# Reshaping an antibody against a NERD domain-containing protein

The starting design is an antibody Fv that sits against the strands and nearby loops of a NERD domain-containing protein from Listeriaceae, mostly through its heavy chain. All structures and outcomes here are computed, and none is measured.

Target: MYTLTGRGDYIIVRNKEGMEFILTGNLTKGGFIANPNAIQSWHKNTEITPISQLEKEQIMTAIMQQTIHSPFKILFDETFFHEKS

Starting design: VH: EVQLVESGGGLVQPGGSLRLSCAASGFTFDYHEMNWVRQAPGKGLEWVGEIFTVLGRTTTHYAESVKGRFTISRDDSKNSLYLQMNSLKTEDTAVYYCARINNDFFTFSPESELEDPWGQGTTVTVSS VL: DIVMTQTPLSLSVTPGQPASISCKSSQSVEDEYGFTFLNWVLQKPGQSPQRLIYEVSKRASGVPDRFSGSGSGTDFTLKISRVEAEDVGVYYCMQVLELPTFGQGTKLEIK

Predicted starting complex, target first:
Amino acid sequence: MYTLTGRGDYIIVRNKEGMEFILTGNLTKGGFIANPNAIQSWHKNTEITPISQLEKEQIMTAIMQQTIHSPFKILFDETFFHEKS
Amino acid sequence: EVQLVESGGGLVQPGGSLRLSCAASGFTFDYHEMNWVRQAPGKGLEWVGEIFTVLGRTTTHYAESVKGRFTISRDDSKNSLYLQMNSLKTEDTAVYYCARINNDFFTFSPESELEDPWGQGTTVTVSS
Amino acid sequence: DIVMTQTPLSLSVTPGQPASISCKSSQSVEDEYGFTFLNWVLQKPGQSPQRLIYEVSKRASGVPDRFSGSGSGTDFTLKISRVEAEDVGVYYCMQVLELPTFGQGTKLEIK
């Protein structure tokens, strides 16, 4: 489970270990369409830890599941992600 | 329990300096933008400034009336917020509150979404 | 800076009667995505301020349902359906879209 904070035009994602990253995307009236390519690395102080493809998929699934029943839903842009593969 | 506790107020002469502290507890301090707000005797609330940190980058903003004289800092390892006040003027006389003022459009968190705490305040008197 | 203007500045109410406080902003406090950054804060006598309403109409934890907020754009209202003795204090509207600014405050007293 992640702590999710919407600020400006982005979402700050934080885990229980105090690590964070910025999730970019497009705000909508009732949600956020997030860019999967924003999920690159965890940041804590000066430490940067890469996020594997497996963990990236787990993060996306967890975030969508956390918000699916809320008034504010976070979805990922499959079209943007899939155009390169 | 979510708490903010200010300290460091006192009597100081015009042109003097004073440092206020705010101790936070009961929430994840480093996740939040923190604010100073003041209230002159018999007057309304006036925002003083804010501080927040994301990805190790700290941003501060100040009211025009204090810009250049006041400096906000924080020590997330000590759950503490600070206000350094220099070149004090009589019009800086007020009760100073630390506060968590939420300007996030969205938060998903177990308890921090439910509160925007204010401390009890600490009194600064600037008088000759 | 966004200027917040409250009316009335003072209000004297018989217990059990309704009360209404108006807050007008010098410009919209709604962002381009429809989020409205308008809060109400109550300062009871001898106490520090406490959040009462956020996002126009959402009550903070522990706030009785006799308090309600409404409005849009630049015009906002706080209503108390039945004033009780414990409701005395100074009510401030504030905006948090930009650098926070407060209204002048409305002092509520019991008649």
């Amino acid at each position: 489970m992640y702590t999710l904070t919407g600020r400006g035009d982005y979402i700050i994602v934080r885990n229980k270990e105090g690590m964070e990253f910025i999730l970019t995307g497009n705000l909508t009236k009732g949600g956020f369409i997030a860019n999967p390519n924003a999920i690159q690395s965890w940041h804590k102080n000066t430490e940067i830890t890469p996020i594997s493809q497996l963990e990236k998929e787990q993060i996306m699934t967890a975030i969508m599941q956390q918000t699916i029943h809320s008034p504010f839903k976070i979805l990922f842009d499959e079209t943007f992600f899939h155009e390169k593969s | 329990e979510v708490q903010l506790v200010e300290s460091g107020g006192g009597l100081v002469q015009p042109g003097g300096s004073l440092r206020l502290s705010c101790a936070a507890s009961g929430f994840t301090f480093d996740y939040h933008e923190m604010n100073w707000v003041r209230q002159a005797p018999g007057k309304g609330l006036e925002w003083v400034g804010e501080i927040f940190t994301v990805l190790g980058r700290t941003t501060t903003h100040y009211a025009e009336s204090v810009k250049g004289r006041f400096t906000i800092s924080r020590d997330d390892s000590k759950n503490s917020l600070y206000l350094q006040m220099n070149s004090l003027k009589t019009e800086d006389t007020a009760v100073y509150y630390c506060a968590r003022i939420n300007n996030d459009f969205f938060t998903f968190s177990p308890e921090s979404e439910l509160e925007d705490p204010w401390g009890q305040g600490t009194t600064v008197t600037v008088s000759s | 800076d966004i200027v917040m203007t409250q009316t009335p500045l003072s209000l004297s109410v018989t217990p059990g009667q309704p009360a209404s406080i108006s807050c007008k902003s010098s410009q919209s406090v709604e962002d381009e995505y429809g989020f409205t950054f308008l809060n109400w804060v109550l300062q009871k006598p001898g106490q520090s301020p406490q959040r009462l309403i956020y996002e126009v109409s959402k009550r903070a934890s522990g706030v009785p349902d006799r308090f309600s907020g409404s409005g849009s754009g630049t015009d906002f209202t706080l209503k108390i359906s039945r004033v009780e003795a414990e409701d005395v204090g100074v009510y401030y509207c504030m905006q948090v879209l930009e650098l926070p600014t407060f209204g002048q405050g409305t002092k509520l007293e019991i008649k």

H: and L: mark the heavy and light chains, each numbered sequentially. Residues without a prefix belong to the target.

CDR-H3 runs along a target strand, forming backbone hydrogen bonds with L4 and G6 and a salt bridge with R7. CDR-H2 rests against I12, I22 and their neighbors, while CDR-H1 meets T3, R14 and N15. CDR-L1 reaches L27 and F72. Each round is compared with the incumbent, the best design so far.

## Round 1: H:V54->H + H:F106->H

What happens when histidine replaces both H:V54, which touches I12 and I22, and H:F106, which lies against L4, G6 and F72?

The variant is expected to be a much weaker binder, and it has no reliable modeled placement. Polar histidine probably suits one or both of these hydrophobic patches poorly.

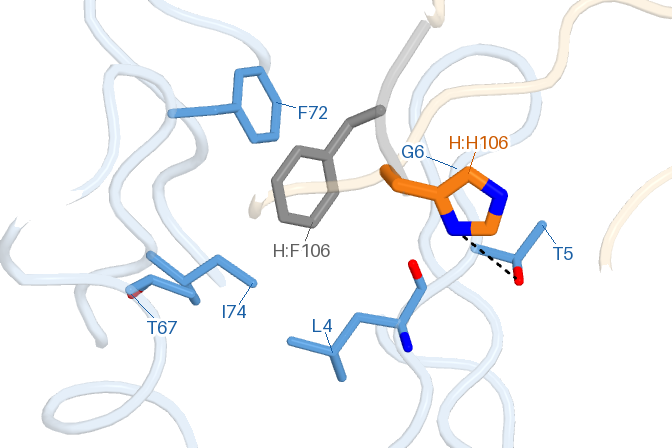
H:F106->H near target L4, G6 and F72, with the old side chain gray, the new one orange and target residues blue. Throughout, dashed lines are the polar contacts of just the one model drawn; the description keeps to bonds found in a majority of the models.

## Round 2: H:Y31->W + H:N103->W

H:Y31 touches T3 and hydrogen-bonds with R14 and N15, while H:N103 grazes R7. How does tryptophan fare at both?

The pair is predicted to be harmful. Added bulk may be responsible, but the binding geometry is too uncertain to tell.

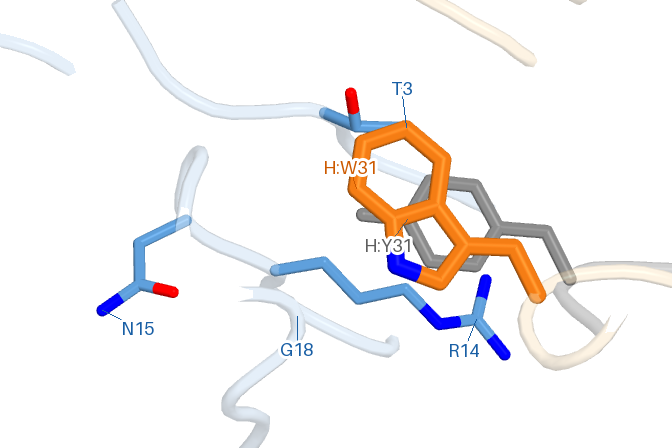
H:Y31->W beside target T3, R14 and N15.

## Round 3: H:F106->A + L:Y33->N

H:F106 covers L4, G6 and F72, and L:Y33 leans on L27. What do smaller side chains do here?

They are expected to make a much weaker binder, with no dependable pose. Removing both rings plausibly leaves hydrophobic surface uncovered.

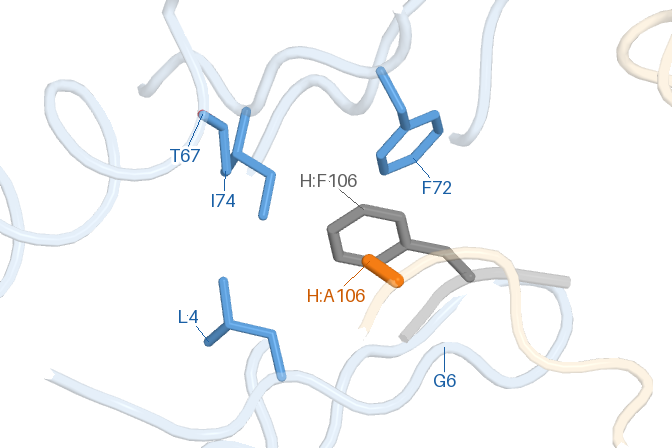
H:F106->A with target L4, G6 and F72.

## Round 4: H:Y31->Q + L:F35->I

What if glutamine takes over from H:Y31 at T3, R14 and N15, and isoleucine from L:F35 at F72?

This is predicted to be harmless but brings no gain, so the incumbent stays. H:Q31 holds on to R14 only, L:I35 makes no consistent contact, and H:P110 now meets T3. Neither original ring appears essential.

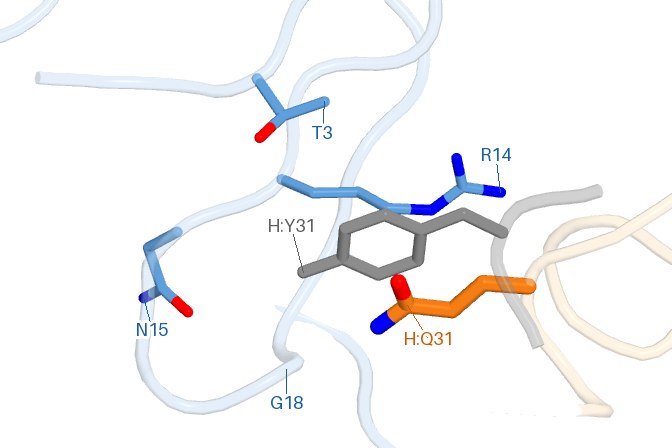
H:Y31->Q near target T3, R14 and N15.

## Round 5: H:F52->W + H:F108->Y

H:F52 rests against R7, and H:F108 against L4 and Q66. How do other aromatics compare?

Predicted binding is about the same, and neither replacement is kept. H:W52 also reaches I12, H:Y108 hydrogen-bonds to the Q66 backbone, and H:E33 and H:N103 bond with R7. The contacts do not explain why these additions bring no benefit.

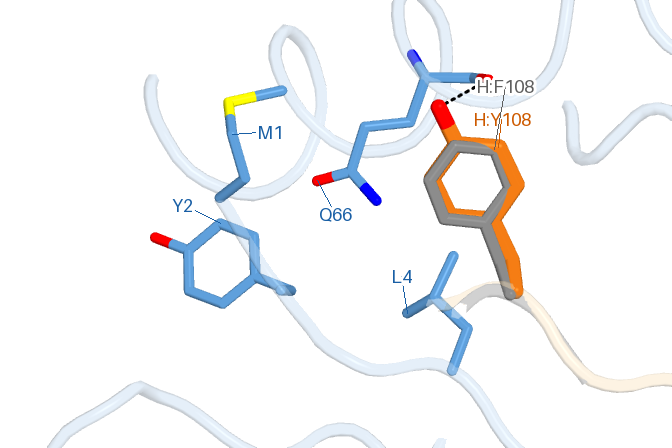
H:F108->Y among target M1, Y2, L4 and Q66.

## Round 6: H:F106->R + L:F35->A

Both phenylalanines touch F72, and H:F106 also meets L4 and G6. What follows from arginine and alanine in their places?

The combination is predicted to be very harmful, and the complex cannot be modeled with confidence. Since the L:F35 ring is dispensable in round 4, suspicion falls on putting a charge beside L4 and F72.

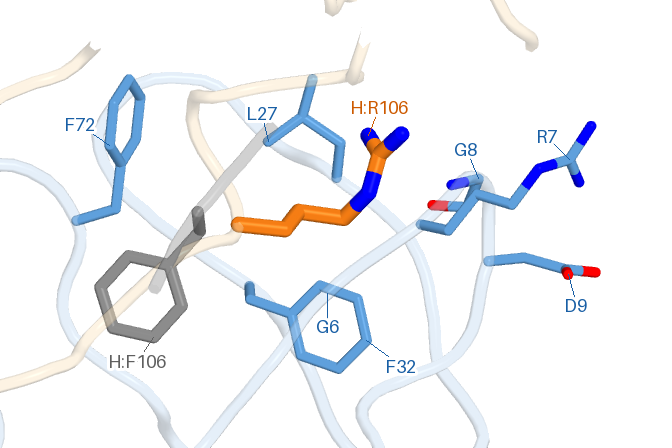
H:F106->R with target G6, R7, D9, L27 and F72.

## Round 7: H:Y31->L

What does leucine alone do in place of H:Y31, the partner of T3, R14 and N15?

It is predicted to be harmless, leaving the starting design as incumbent. H:L31 touches only T3, while H:D30 gains a salt bridge with R14 that may offset the lost hydrogen bonds.

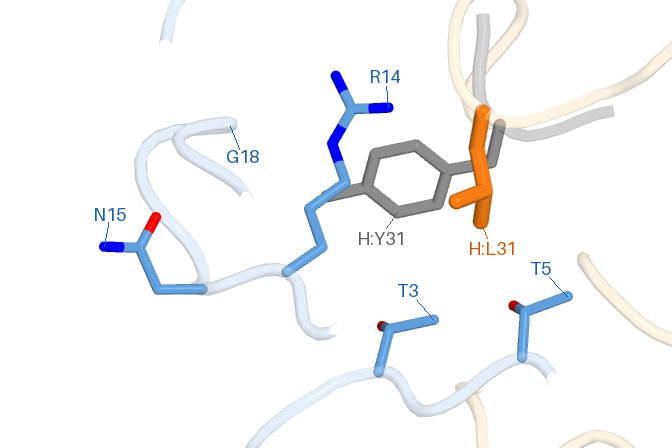
H:Y31->L beside target T3, R14 and N15.

## Round 8: H:Y31->S + H:S109->A

H:Y31 spans T3, R14 and N15, whereas H:S109 just brushes T3. What comes of trimming both?

The result is expected to be a stronger binder and becomes the incumbent. H:S31 touches only R14, and H:A109 still just brushes T3. These contacts do not account for the gain, and neither replacement can be credited alone.

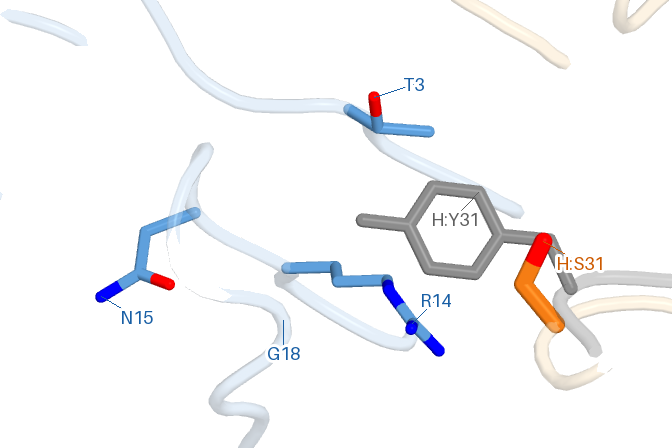
H:Y31->S near target T3, R14 and N15.

## Round 9: H:F106->M + H:A109->I

In this incumbent, H:F106 lies against L4 and F72, and H:A109 skims T3. How do methionine and isoleucine serve?

This variant is expected to be a far weaker binder, with no trustworthy pose. Flexible methionine may be a poor substitute for a flat ring, or the branched isoleucine may disturb the loop.

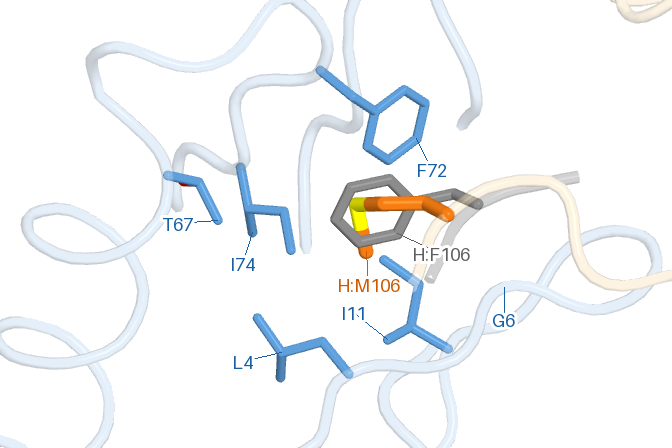
H:F106->M among target L4, G6, F72 and I74.

## Round 10: H:N103->S + H:F106->E

What if H:N103, at the edge of R7, becomes serine while H:F106, against L4 and F72, becomes glutamate?

The pair is predicted to be very harmful. No convincing placement emerges, but the cost of burying a carboxylate against hydrophobic residues is a likely cause.

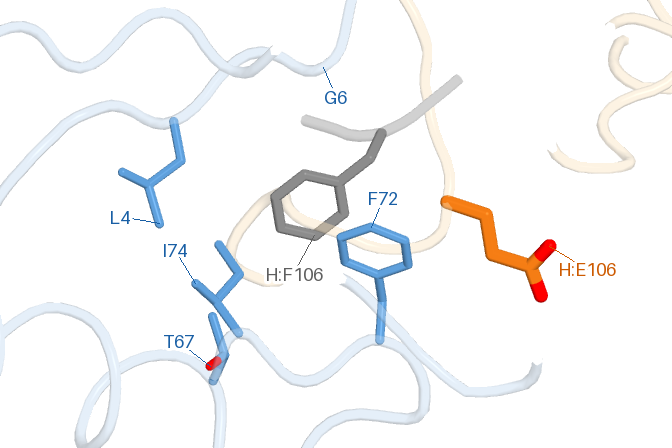
H:F106->E laid onto the earlier design's pose, near target L4, G6 and F72.

## Round 11: H:D104->E + L:F35->W

H:D104 touches T5 and forms a salt bridge with R7, and L:F35 currently sits against L27. What does enlarging both do?

It is expected to give a weaker binder. H:E104 keeps T5 but loses the salt bridge, as H:E33 and H:N103 bond with R7. L:W35 meets F72 instead of L27. Either rearrangement could be the cost.

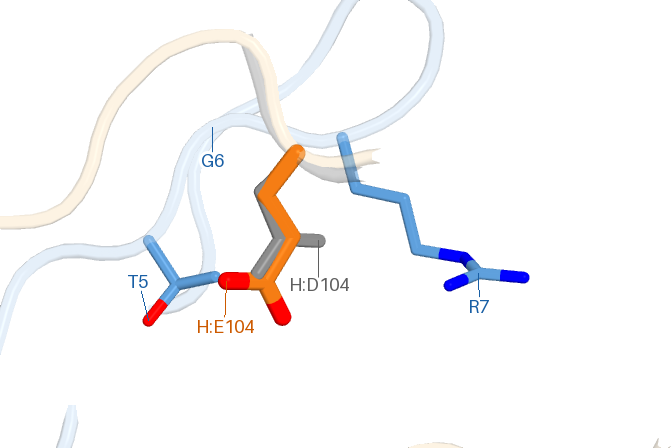
H:D104->E beside target T5, G6 and R7.

## Round 12: H:S31->Y + H:V54->I

H:S31 touches R14, and H:V54 meets I12 and I22. What happens when tyrosine returns and the valine grows by one carbon?

Together they are predicted to be helpful, and both join H:A109 in the new incumbent. H:Y31 regains T3 and its hydrogen bonds with R14 and N15. H:I54 has the same partners as valine and may fill the space more snugly, though its share of the gain is not isolated.

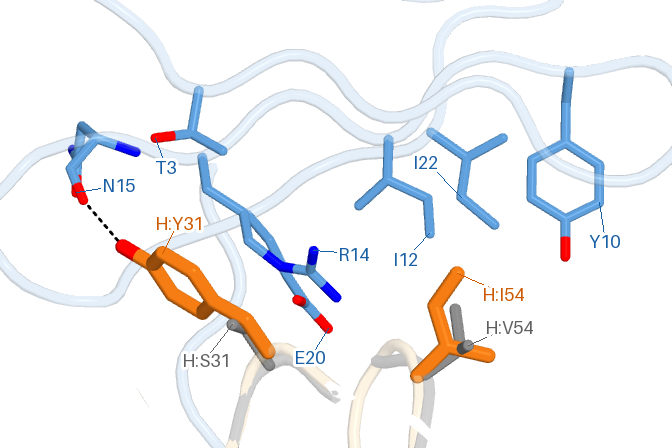
H:S31->Y + H:V54->I with target T3, I12, R14, N15 and I22.

## Round 13: H:D104->E + L:Y33->R

H:D104 engages T5 and R7, while L:Y33 now lies against D9 and L27. How do glutamate and arginine compare?

The pair is predicted to be harmless, with no gain to carry forward. H:E104 keeps T5, and the R7 salt bridge passes to H:E33. L:R33 keeps L27 and hydrogen-bonds to the G8 backbone, but loses D9. The replacements could each be neutral, or could cancel.

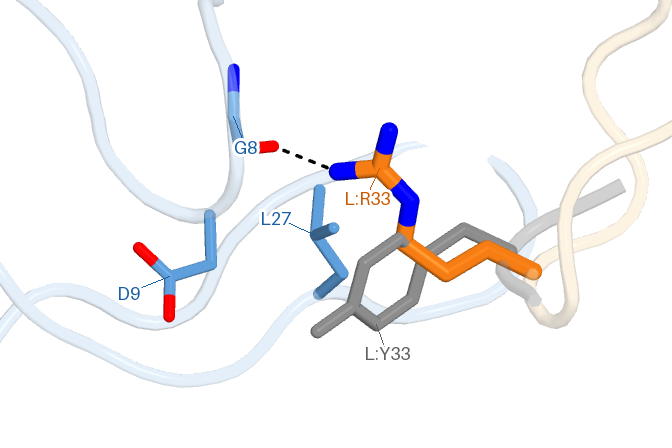
L:Y33->R near target G8, D9 and L27.

## Round 14: H:D104->E

What if the only change is to lengthen H:D104, the partner of T5 and R7?

This design is expected to be a stronger binder and takes over as incumbent. H:E104 again touches T5 while H:E33 pairs with R7, perhaps a more favorable arrangement of charges. That suggests L:Y33->R cancels the benefit in round 13. L:F35->W may be the liability in round 11, although the background differs there.

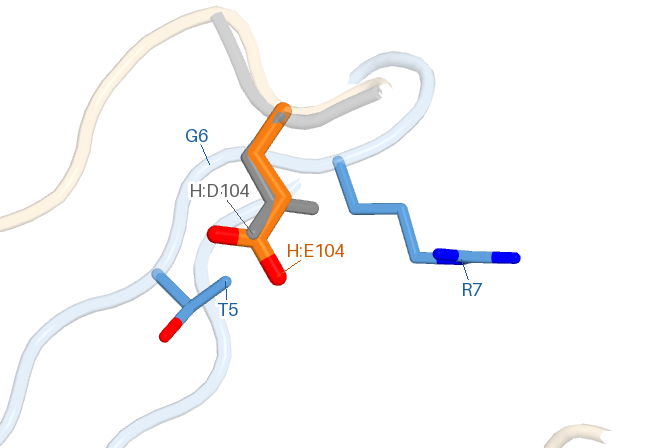
H:D104->E with target T5, G6 and R7.

## Round 15: H:T107->S

H:T107 makes only glancing contact with L4 and T5. What does removing its methyl group do?

The replacement is predicted to be harmful. H:S107 makes the same light contacts and H:F106 settles against G6, so the contacts offer no clear reason. Threonine's branched side chain favors an extended backbone and may help align the loop with the target strand.

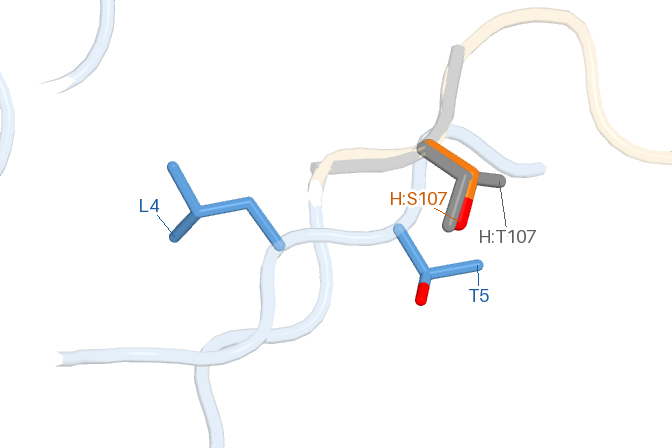
H:T107->S beside target L4 and T5.

## Round 16: H:F105->L + H:F108->Y

H:F105 nestles among G6, R7, L27 and F72, and H:F108 touches M1, L4 and Q66. How do leucine and tyrosine fare?

The variant is expected to be a much weaker binder. Both backbone hydrogen bonds survive, but H:L105 loses the ring's packing and H:Y108 retains only L4. H:E33 and H:F52 release R7, and new contacts elsewhere apparently do not compensate. Because H:F108->Y is tolerated within round 5's pair, losing H:F105 is the likelier cause.

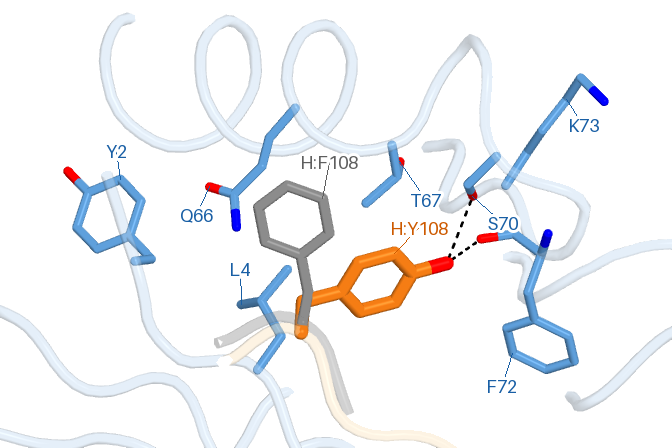
H:F108->Y near target L4, Q66 and F72.

## Round 17: H:I54->V + H:E104->Y

H:I54 now reaches I12, E20 and I22, and H:E104 touches T5. What results from valine and tyrosine there?

The pair is predicted to be very harmful, so the incumbent stands. H:V54 loses E20 and H:F108 loses M1, while H:Y104 lies against T5 and R7. Looser packing and the removal of an acid near R7 may both contribute.

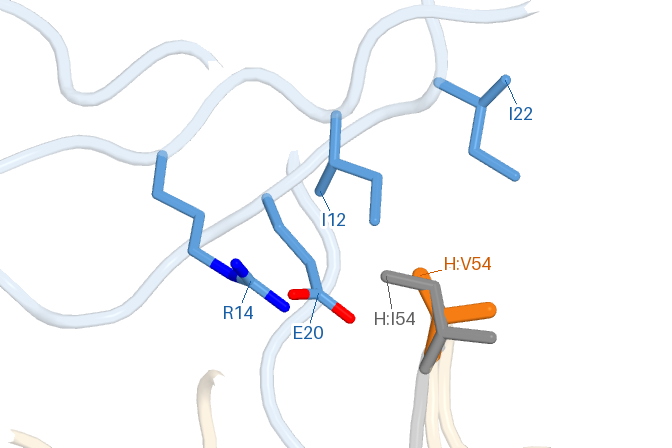
H:I54->V among target I12, R14, E20 and I22.

## The top-ranked design: H:V54->I + H:D104->E + H:S109->A

The round 14 design ranks best overall. It is expected to be a much stronger binder than the start, though its modeled interface carries only moderate confidence.

Its sequence: VH: EVQLVESGGGLVQPGGSLRLSCAASGFTFDYHEMNWVRQAPGKGLEWVGEIFTILGRTTTHYAESVKGRFTISRDDSKNSLYLQMNSLKTEDTAVYYCARINNEFFTFAPESELEDPWGQGTTVTVSS VL: DIVMTQTPLSLSVTPGQPASISCKSSQSVEDEYGFTFLNWVLQKPGQSPQRLIYEVSKRASGVPDRFSGSGSGTDFTLKISRVEAEDVGVYYCMQVLELPTFGQGTKLEIK

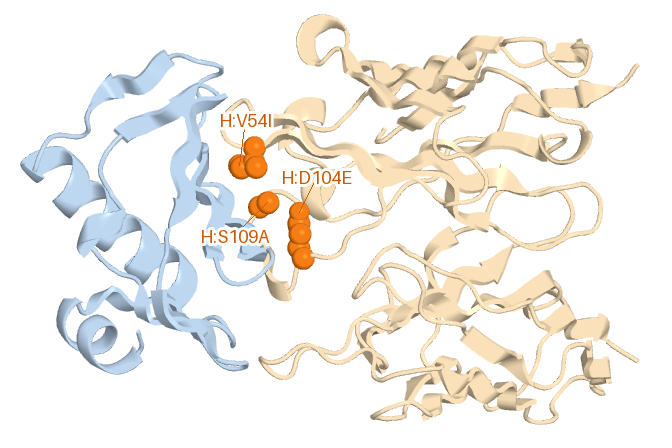
The whole final complex, with the target pale blue, the binder pale orange and side chains that differ from the start as orange spheres.

## What this target wants from a binder

The predictions favor a CDR-H3 that hydrogen-bonds to the backbone of L4 and G6 while phenylalanines at H:105, H:106 and H:108 cover the hydrophobic surface around L4, L27 and F72. Every variant lacking H:F105 or H:F106 is predicted to bind far more weakly, although each also carries a second replacement. Within that stretch, threonine is preferred to serine at H:107.

Around R7, the favored arrangement has H:E33 supplying the salt bridge, H:N103 a hydrogen bond and H:F52 an aromatic surface, with glutamate at H:104 resting against T5. The patch around I12 and I22 suits the aliphatic H:I54 and H:L55. Alanine at H:109 belongs to the best design, but its own contribution is unresolved.

The edges are more forgiving: H:31 accepts several side chains, and L:35 tolerates isoleucine. Tyrosine is preferred to arginine at L:33, beside D9 and L27.

Above all, the predictions argue against trading the central rings for small, polar, charged or aliphatic side chains. Tryptophan at H:31, H:103 or L:35 and tyrosine at H:104 also deserve caution, since each appears only in a pair predicted to weaken binding.